# Editing a minibinder against a bacterial adenylyltransferase

The target was a probable nicotinate-nucleotide adenylyltransferase from a Planctomycetota bacterium.

Target sequence: MKIGIFGGTFNPVHLGHLAACEAVHGTRGLDRVLLVPSGSPPHKQAEEGLIPGVERLEMVRIAVEGMDFLAPSAVEVERPGPSYMVDTLEILQERHPGDELLLIVGGDTVGELTTWYSWQRLFELSRIVAVNRPGFSPGFDAAGFPGISEEILRQCATDTVEMEEVDISSTRIRQAVAGGEDISSWVPGGVSEYIRTHGTYSA

Starting binder: RRRRRRRRRMIDLIERIIDIIREMKIEALEEMREARDSGSSSEDEEYYYYIFLYLFEQREALFDLLRELRRQ

Predicted complex (target, then binder):
Amino acid sequence: MKIGIFGGTFNPVHLGHLAACEAVHGTRGLDRVLLVPSGSPPHKQAEEGLIPGVERLEMVRIAVEGMDFLAPSAVEVERPGPSYMVDTLEILQERHPGDELLLIVGGDTVGELTTWYSWQRLFELSRIVAVNRPGFSPGFDAAGFPGISEEILRQCATDTVEMEEVDISSTRIRQAVAGGEDISSWVPGGVSEYIRTHGTYSA
Amino acid sequence: RRRRRRRRRMIDLIERIIDIIREMKIEALEEMREARDSGSSSEDEEYYYYIFLYLFEQREALFDLLRELRRQ
Repeated sequence: MKIGIFGGTFNPVHLGHLAACEAVHGTRGLDRVLLVPSGSPPHKQAEEGLIPGVERLEMVRIAVEGMDFLAPSAVEVERPGPSYMVDTLEILQERHPGDELLLIVGGDTVGELTTWYSWQRLFELSRIVAVNRPGFSPGFDAAGFPGISEEILRQCATDTVEMEEVDISSTRIRQAVAGGEDISSWVPGGVSEYIRTHGTYSA
Repeated sequence: RRRRRRRRRMIDLIERIIDIIREMKIEALEEMREARDSGSSSEDEEYYYYIFLYLFEQREALFDLLRELRRQ
């Protein structure tokens, strides 16, 4: 199978995240896309100001319910401490033997990939699929990615998925909730309901 | 016809189990929050955190089973 891996804090998950998953799924013929909330053990989340990982995981489950090709993954939330994408990909490959992993990133993230822990390993464990605005190149060139073969970089450039820009951000959503503003246009209705009933992000 | 009826019955049963596990999962999340908000039981908070995760994974496995049954 071809399995997309879409990592993020998802604090909260929103319609922009889902739009990216849908675009890659439709364009690259993925069998599934896993949304992977970043790890947030109870003690660390209090220090970082993030809500608990299990709550972010639950909102992802609510958000994707009814979309058969999407699923949440607890792979980072279930582990203590910080999660590096290379470790996440290794664990997911063990859980999906024989499946091809496609790491989904925003086009603007491509230029930052070389700052990630063990970033060259990401190209060995997965194919990287950038989601970018129509007509923009994400910048998979040899000068920016030392040690990665030109063939691999050409494949990543070909794999780029075009999607119209979506002006939705988790930071804006959290600010809107704190200000008592309506967020229903930015998140699925079930996520809005979760936030309301649990007082999530309130002061 | 007969196989289709049996498969539909199995799907209905699995959907009921999924709903029950959802309720259990929500109770675990609420117990986790209560332990956190009281500030006195970090062991209980962690216990319910991992109970939630266990139930979450069981429910996801049942969604996978439903997907397989519906494909047939």

Every structure and binding outcome described here was predicted by computation, and none was measured.

## The surface around target Val54 and Arg61

The first mutant had phenylalanine in place of Tyr49, a residue on the binder's second helix that lay against target Val54 and Val77 and hydrogen-bonded to the latter's backbone. Predicted affinity increased over the starting design, and this mutant became the reference, the best design so far, on which further edits were made and judged. Phe49 kept the Val54 contact without the hydrogen bond. Perhaps burying a hydroxyl among these valines had cost more than the bond repaid.

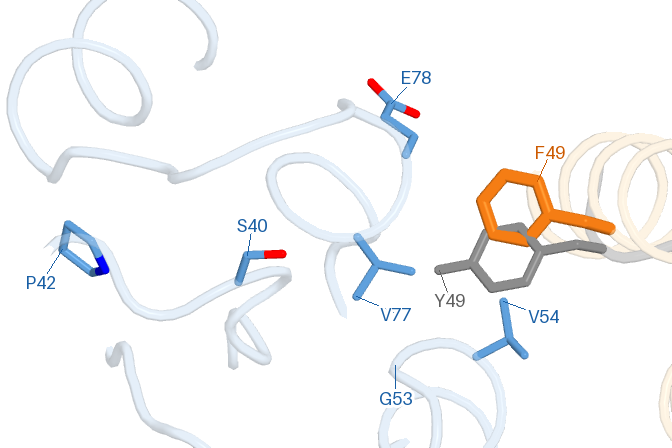
Phenylalanine (orange) in place of binder Tyr49 (gray), with target residues including Pro42, Val54 and Val77 in blue. Only one of the repeated predictions is pictured each time, with dashes for its possible hydrogen bonds; the text goes by what most predictions agree on, which may be fewer bonds.

Next came glutamine in place of the binder's Glu60, which formed a salt bridge with target Arg61 and rested against target Pro72. Predicted affinity decreased sharply, and the edit was dropped. The mutant could not be placed reliably on the target. Since glutamine has nearly the shape of glutamate, the lost charge was the likely cause.

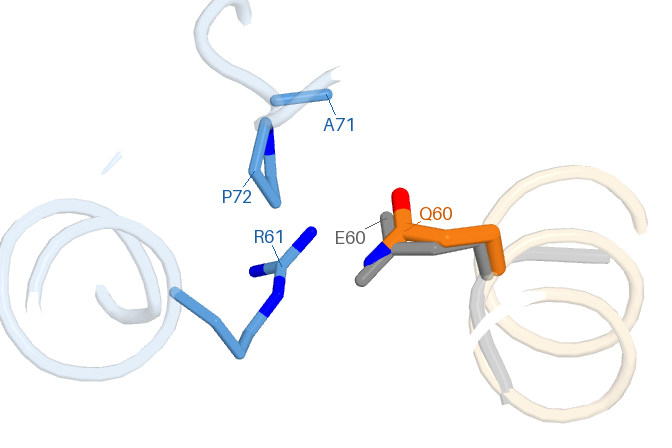
Glutamine in place of binder Glu60, overlaid on the reference pose beside target Arg61, Ala71 and Pro72.

On the binder's first helix, methionine went in place of Lys25, a salt-bridge partner of target Glu58. This brought an increase in predicted affinity and a new reference. Met25 only grazed Glu58, while binder Arg59 switched its salt bridge from target Glu65 to Glu58 and no longer sat close to target Arg61. Removing the lysine may have freed a better partner for Arg59 and eased that repulsion.

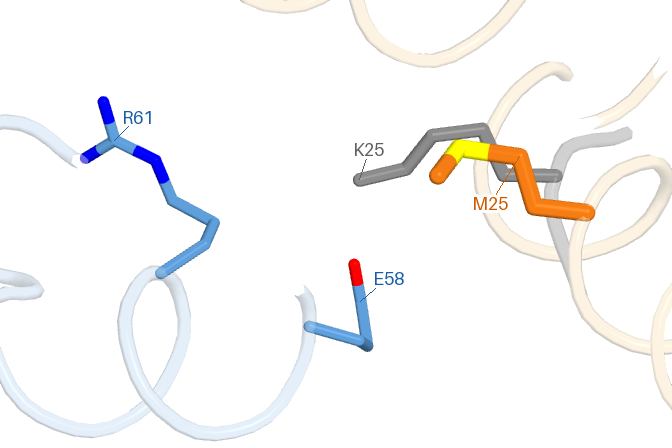
Methionine in place of binder Lys25, near target Glu58 and Arg61.

Tyrosine was then tried in place of Phe56, whose ring reached from the binder's second helix to target Leu57, Pro72 and Ala74. A large decrease in predicted affinity followed, so phenylalanine stayed. Tyr56 held on to Leu57 alone, and binder Asp64 lost its salt bridge to target Arg32. This nonpolar patch probably offered the hydroxyl neither room nor a partner.

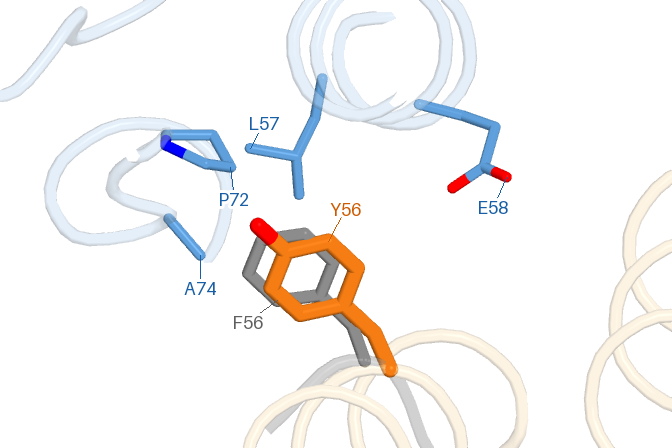
Tyrosine in place of binder Phe56, with target Leu57, Pro72 and Ala74.

## The flanks near target Glu55, Glu58 and Glu65

Another mutant carried glutamate in place of Arg36, which brushed target Pro52 and Glu55 from late in the binder's first helix. Predicted affinity decreased, and the reference stood. Glu36 found no lasting contact, and a negative charge near target Glu55 was plausibly less welcome than a positive one.

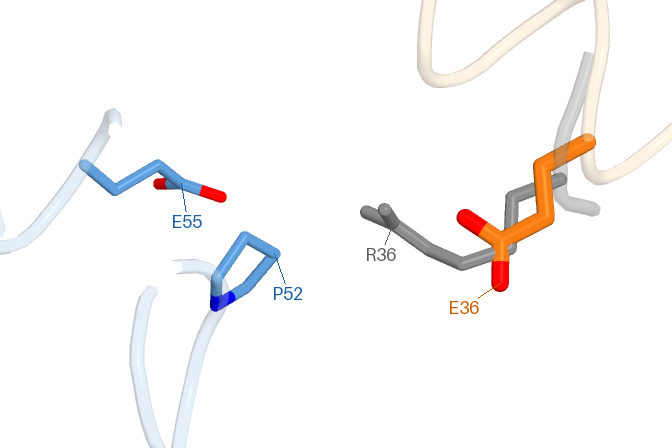
Glutamate in place of binder Arg36, near target Pro52 and Glu55.

On the binder's second helix, methionine was put in place of Phe63, which leaned on target Arg61. The mutant was set aside after a steep decrease in predicted affinity. Met63 made no stable contact, and binder Phe56, Glu60 and Asp64 lost contacts too. A flat ring can lie along an arginine, and a flexible chain apparently could not give the same support.

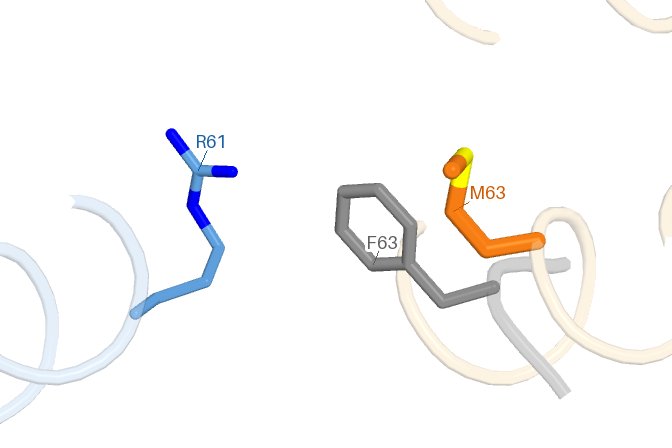
Methionine in place of binder Phe63, beside target Arg61.

Arginine then went in place of Ile18, a residue of the binder's first helix with no consistent target contact. Predicted affinity increased, making this mutant the reference. Arg18 formed a salt bridge with target Glu65, which binder Phe63 now touched as well. The long, positive side chain seems to have extended the interface to an available acid.

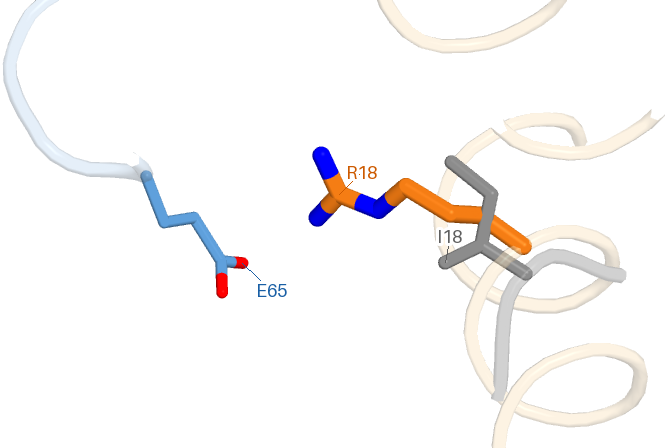
Arginine in place of binder Ile18, with target Glu65.

One turn along, the edit was isoleucine in place of binder Arg22, which only skimmed target Glu58. Predicted affinity decreased greatly, and arginine was retained. Ile22 had no steady partner, and packing changed elsewhere, with binder Leu29 leaving target Val54 and binder Phe56 leaving target Ala74. The positive charge may have helped align the helix over this acidic stretch, though its faint contact hardly explains so large an effect.

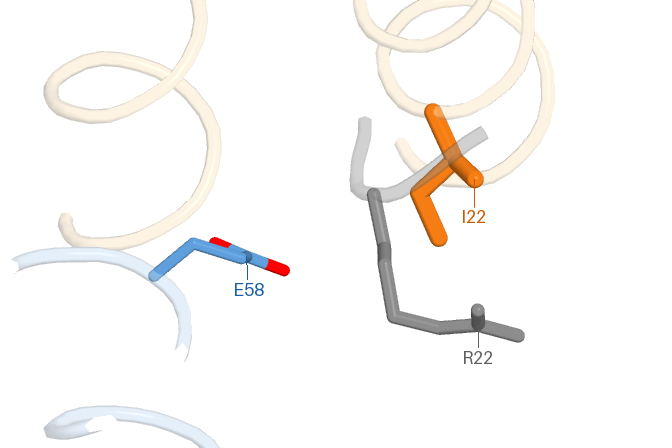
Isoleucine in place of binder Arg22, near target Glu58.

## The contact face of the binder's helices

Serine was introduced in place of Leu53, which sat against target Glu78 from the binder's second helix. The result was a large decrease in predicted affinity, and the edit was discarded. Ser53 made no persistent contact, and the binder shifted on the target. A small polar side chain probably lacked the bulk to seat the helix.

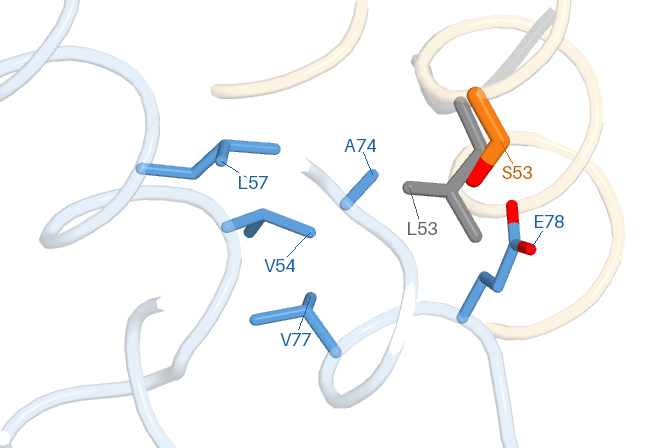
Serine in place of binder Leu53, with target Val54, Val77 and Glu78.

Position 63 of the binder came up again, with valine in place of the phenylalanine that now touched target Arg61 and Glu65. Predicted affinity decreased steeply, leaving the reference as it was. Val63 did not engage the target, and the salt bridges from binder Arg59 and Glu60 to target Glu58 and Arg61 disappeared. Together with the methionine result, this suggested that hydrophobicity alone could not replace the ring.

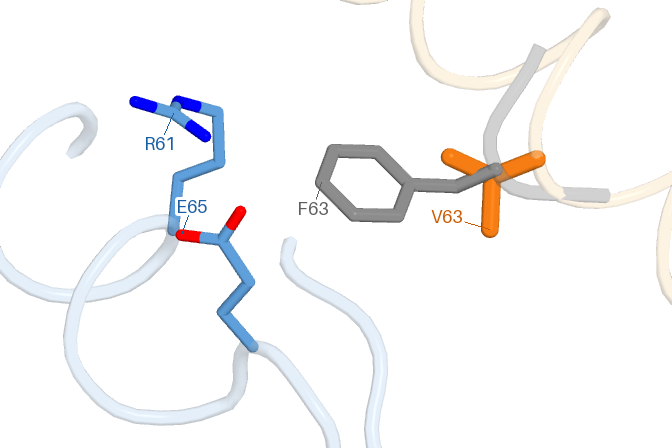
Valine in place of binder Phe63, beside target Arg61 and Glu65.

The next mutant had aspartate in place of binder Glu57, whose negative charge lay close to that of target Glu78. Predicted affinity was essentially unchanged, and the edit was not adopted. The shorter Asp57 had no regular target contact. Either the repulsion was mild, or its relief was offset by aspartate's poorer fit to a helix.

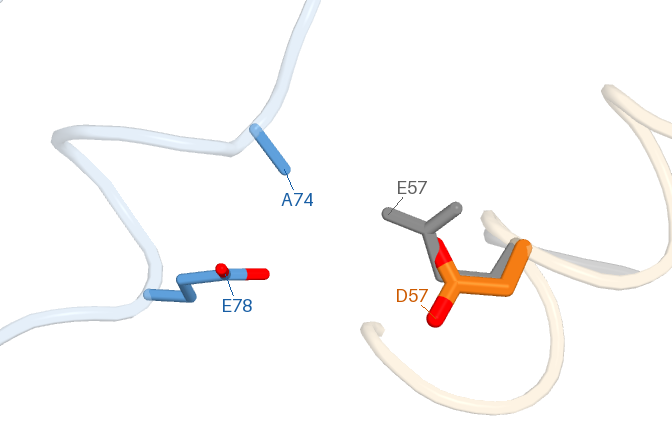
Aspartate in place of binder Glu57, near target Ala74 and Glu78.

Back on the binder's first helix, phenylalanine stood in place of Leu29, which nestled against target Val54. A decrease in predicted affinity meant that leucine was kept. Phe29 still touched Val54 and also reached target Glu55. The contacts do not explain the loss, although the ring may have crowded that acid.

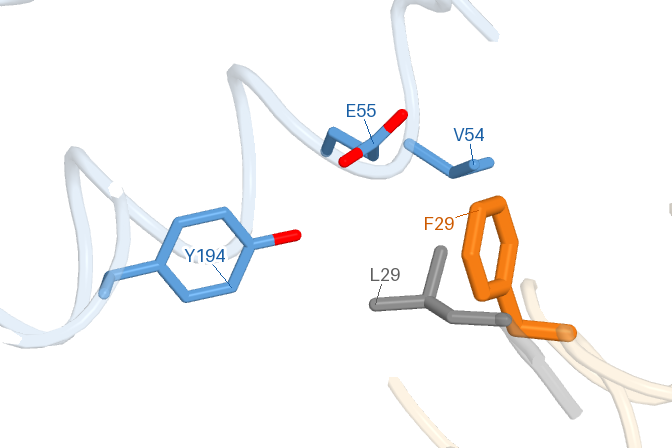
Phenylalanine in place of binder Leu29, with target Val54, Glu55 and Tyr194.

Tyrosine was next placed at binder position 60, in place of the glutamate that paired with target Arg61 and touched target Pro72. Predicted affinity decreased by a wide margin, and the reference held. The binder took a different pose, with Tyr60 against target Leu18, Met67 and Pro188 and hydrogen-bonded to the backbone of target Ala63. As with glutamine, removing the charge appeared to release an anchor of the original pose.

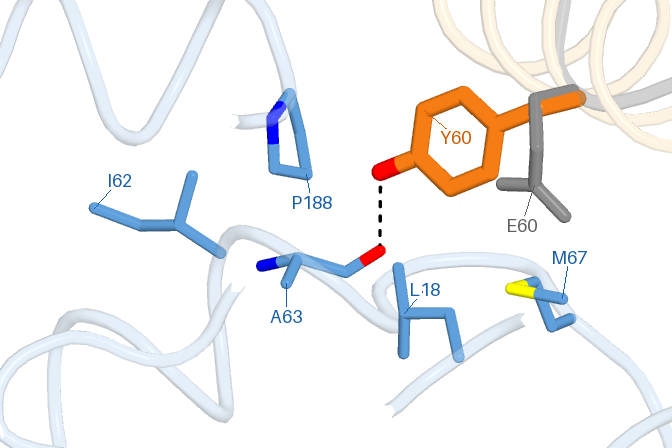
Tyrosine in place of binder Glu60, with the reference overlaid on the new pose near target Leu18, Ala63, Met67 and Pro188.

## The helix ends and the patch around target Val54

Asparagine went in place of Asp37, which lay toward the end of the binder's first helix without a steady target partner. Predicted affinity stayed about level, so the reference was kept. Asn37 was likewise unengaged, and a new salt bridge between binder Arg67 and target Asp68 brought no evident benefit.

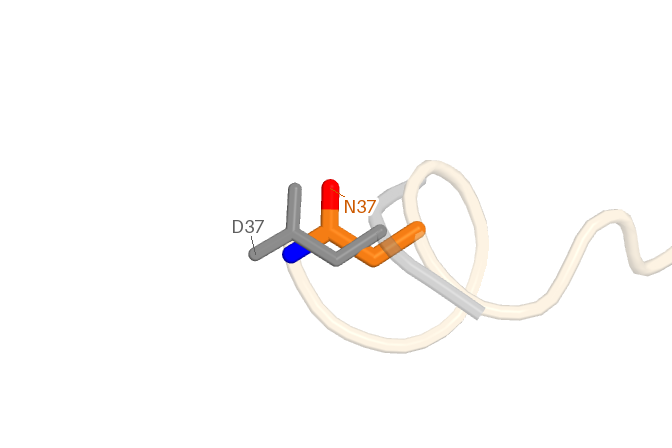
Asparagine in place of binder Asp37, with no target residue close enough to show.

Near the end of the binder's second helix, lysine was tried in place of Arg70, also without a lasting target contact. There was no appreciable change in predicted affinity, and arginine remained. Lys70 stayed clear of the target too, presumably presenting the same charge to solvent.

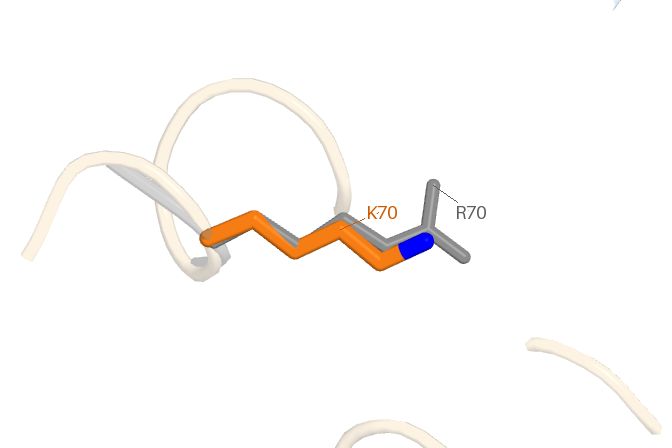
Lysine in place of binder Arg70, with no target residue in range.

Then came phenylalanine in place of binder Leu53, the neighbor of target Glu78. Predicted affinity decreased sharply, and the edit was left behind. Phe53 touched target Val54, Ala74, Val77 and Glu78, but binder Phe49 lost Val54 and met Glu78. The larger ring may have displaced its neighbor, which, alongside the serine result, pointed to a site suited to an intermediate size.

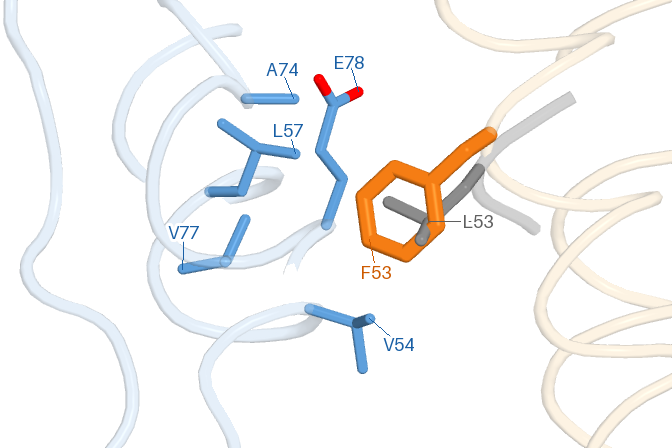
Phenylalanine in place of binder Leu53, among target Val54, Ala74, Val77 and Glu78.

At the adjacent binder position, glutamate was put in place of Phe52, which covered target Val54. This produced a large decrease in predicted affinity, and the reference was unchanged. No dependable pose emerged. A carboxylate facing valine would likely shed water with no compensating partner, besides giving up the ring's packing.

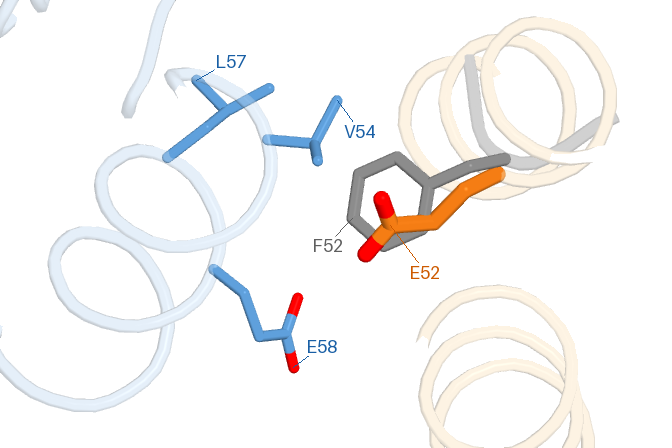
Glutamate in place of binder Phe52, overlaid on the reference pose near target Val54, Leu57 and Glu58.

## The interface as a whole

The best design overall was: RRRRRRRRRMIDLIERIRDIIREMMIEALEEMREARDSGSSSEDEEYYFYIFLYLFEQREALFDLLRELRRQ

It carried arginine in place of Ile18, methionine in place of Lys25 and phenylalanine in place of Tyr49. Predicted affinity had increased greatly over the start, and the interface was modelled with confidence.

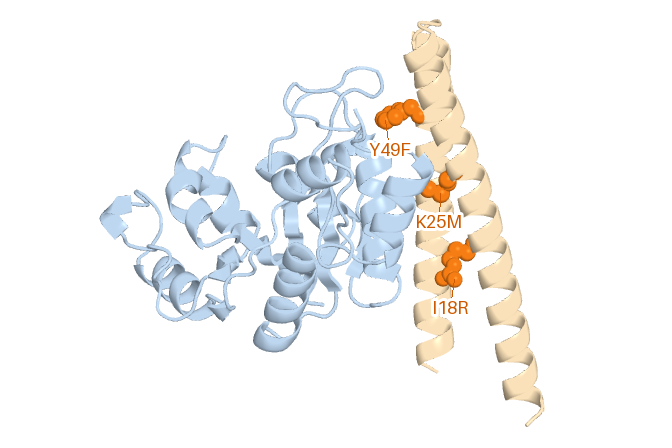
The final complex, with the target pale blue, the binder pale orange and the side chains changed from the start as orange spheres.

The predictions favored a nonpolar face on the binder's second helix: Phe49 and Phe52 on target Val54, a medium-sized Leu53 beside them, and Phe56 on target Leu57, Pro72 and Ala74. Target Arg61 was best met by a negative charge at binder position 60 and an aromatic ring at 63. On the first helix, they favored leucine at 29, methionine over lysine at 25, and arginines at 18, 22 and 36 facing the target's acids. Binder Arg33, Arg59 and Asp64 also formed salt bridges but were never edited.

The predictions argued against hydroxyls on the binder's rings at 49 and 56, acids at 36 or 52, larger residues at 29 or 53, and a small polar one at 53. They also strongly disfavored giving up the charge at 22 or 60, or the ring at 63.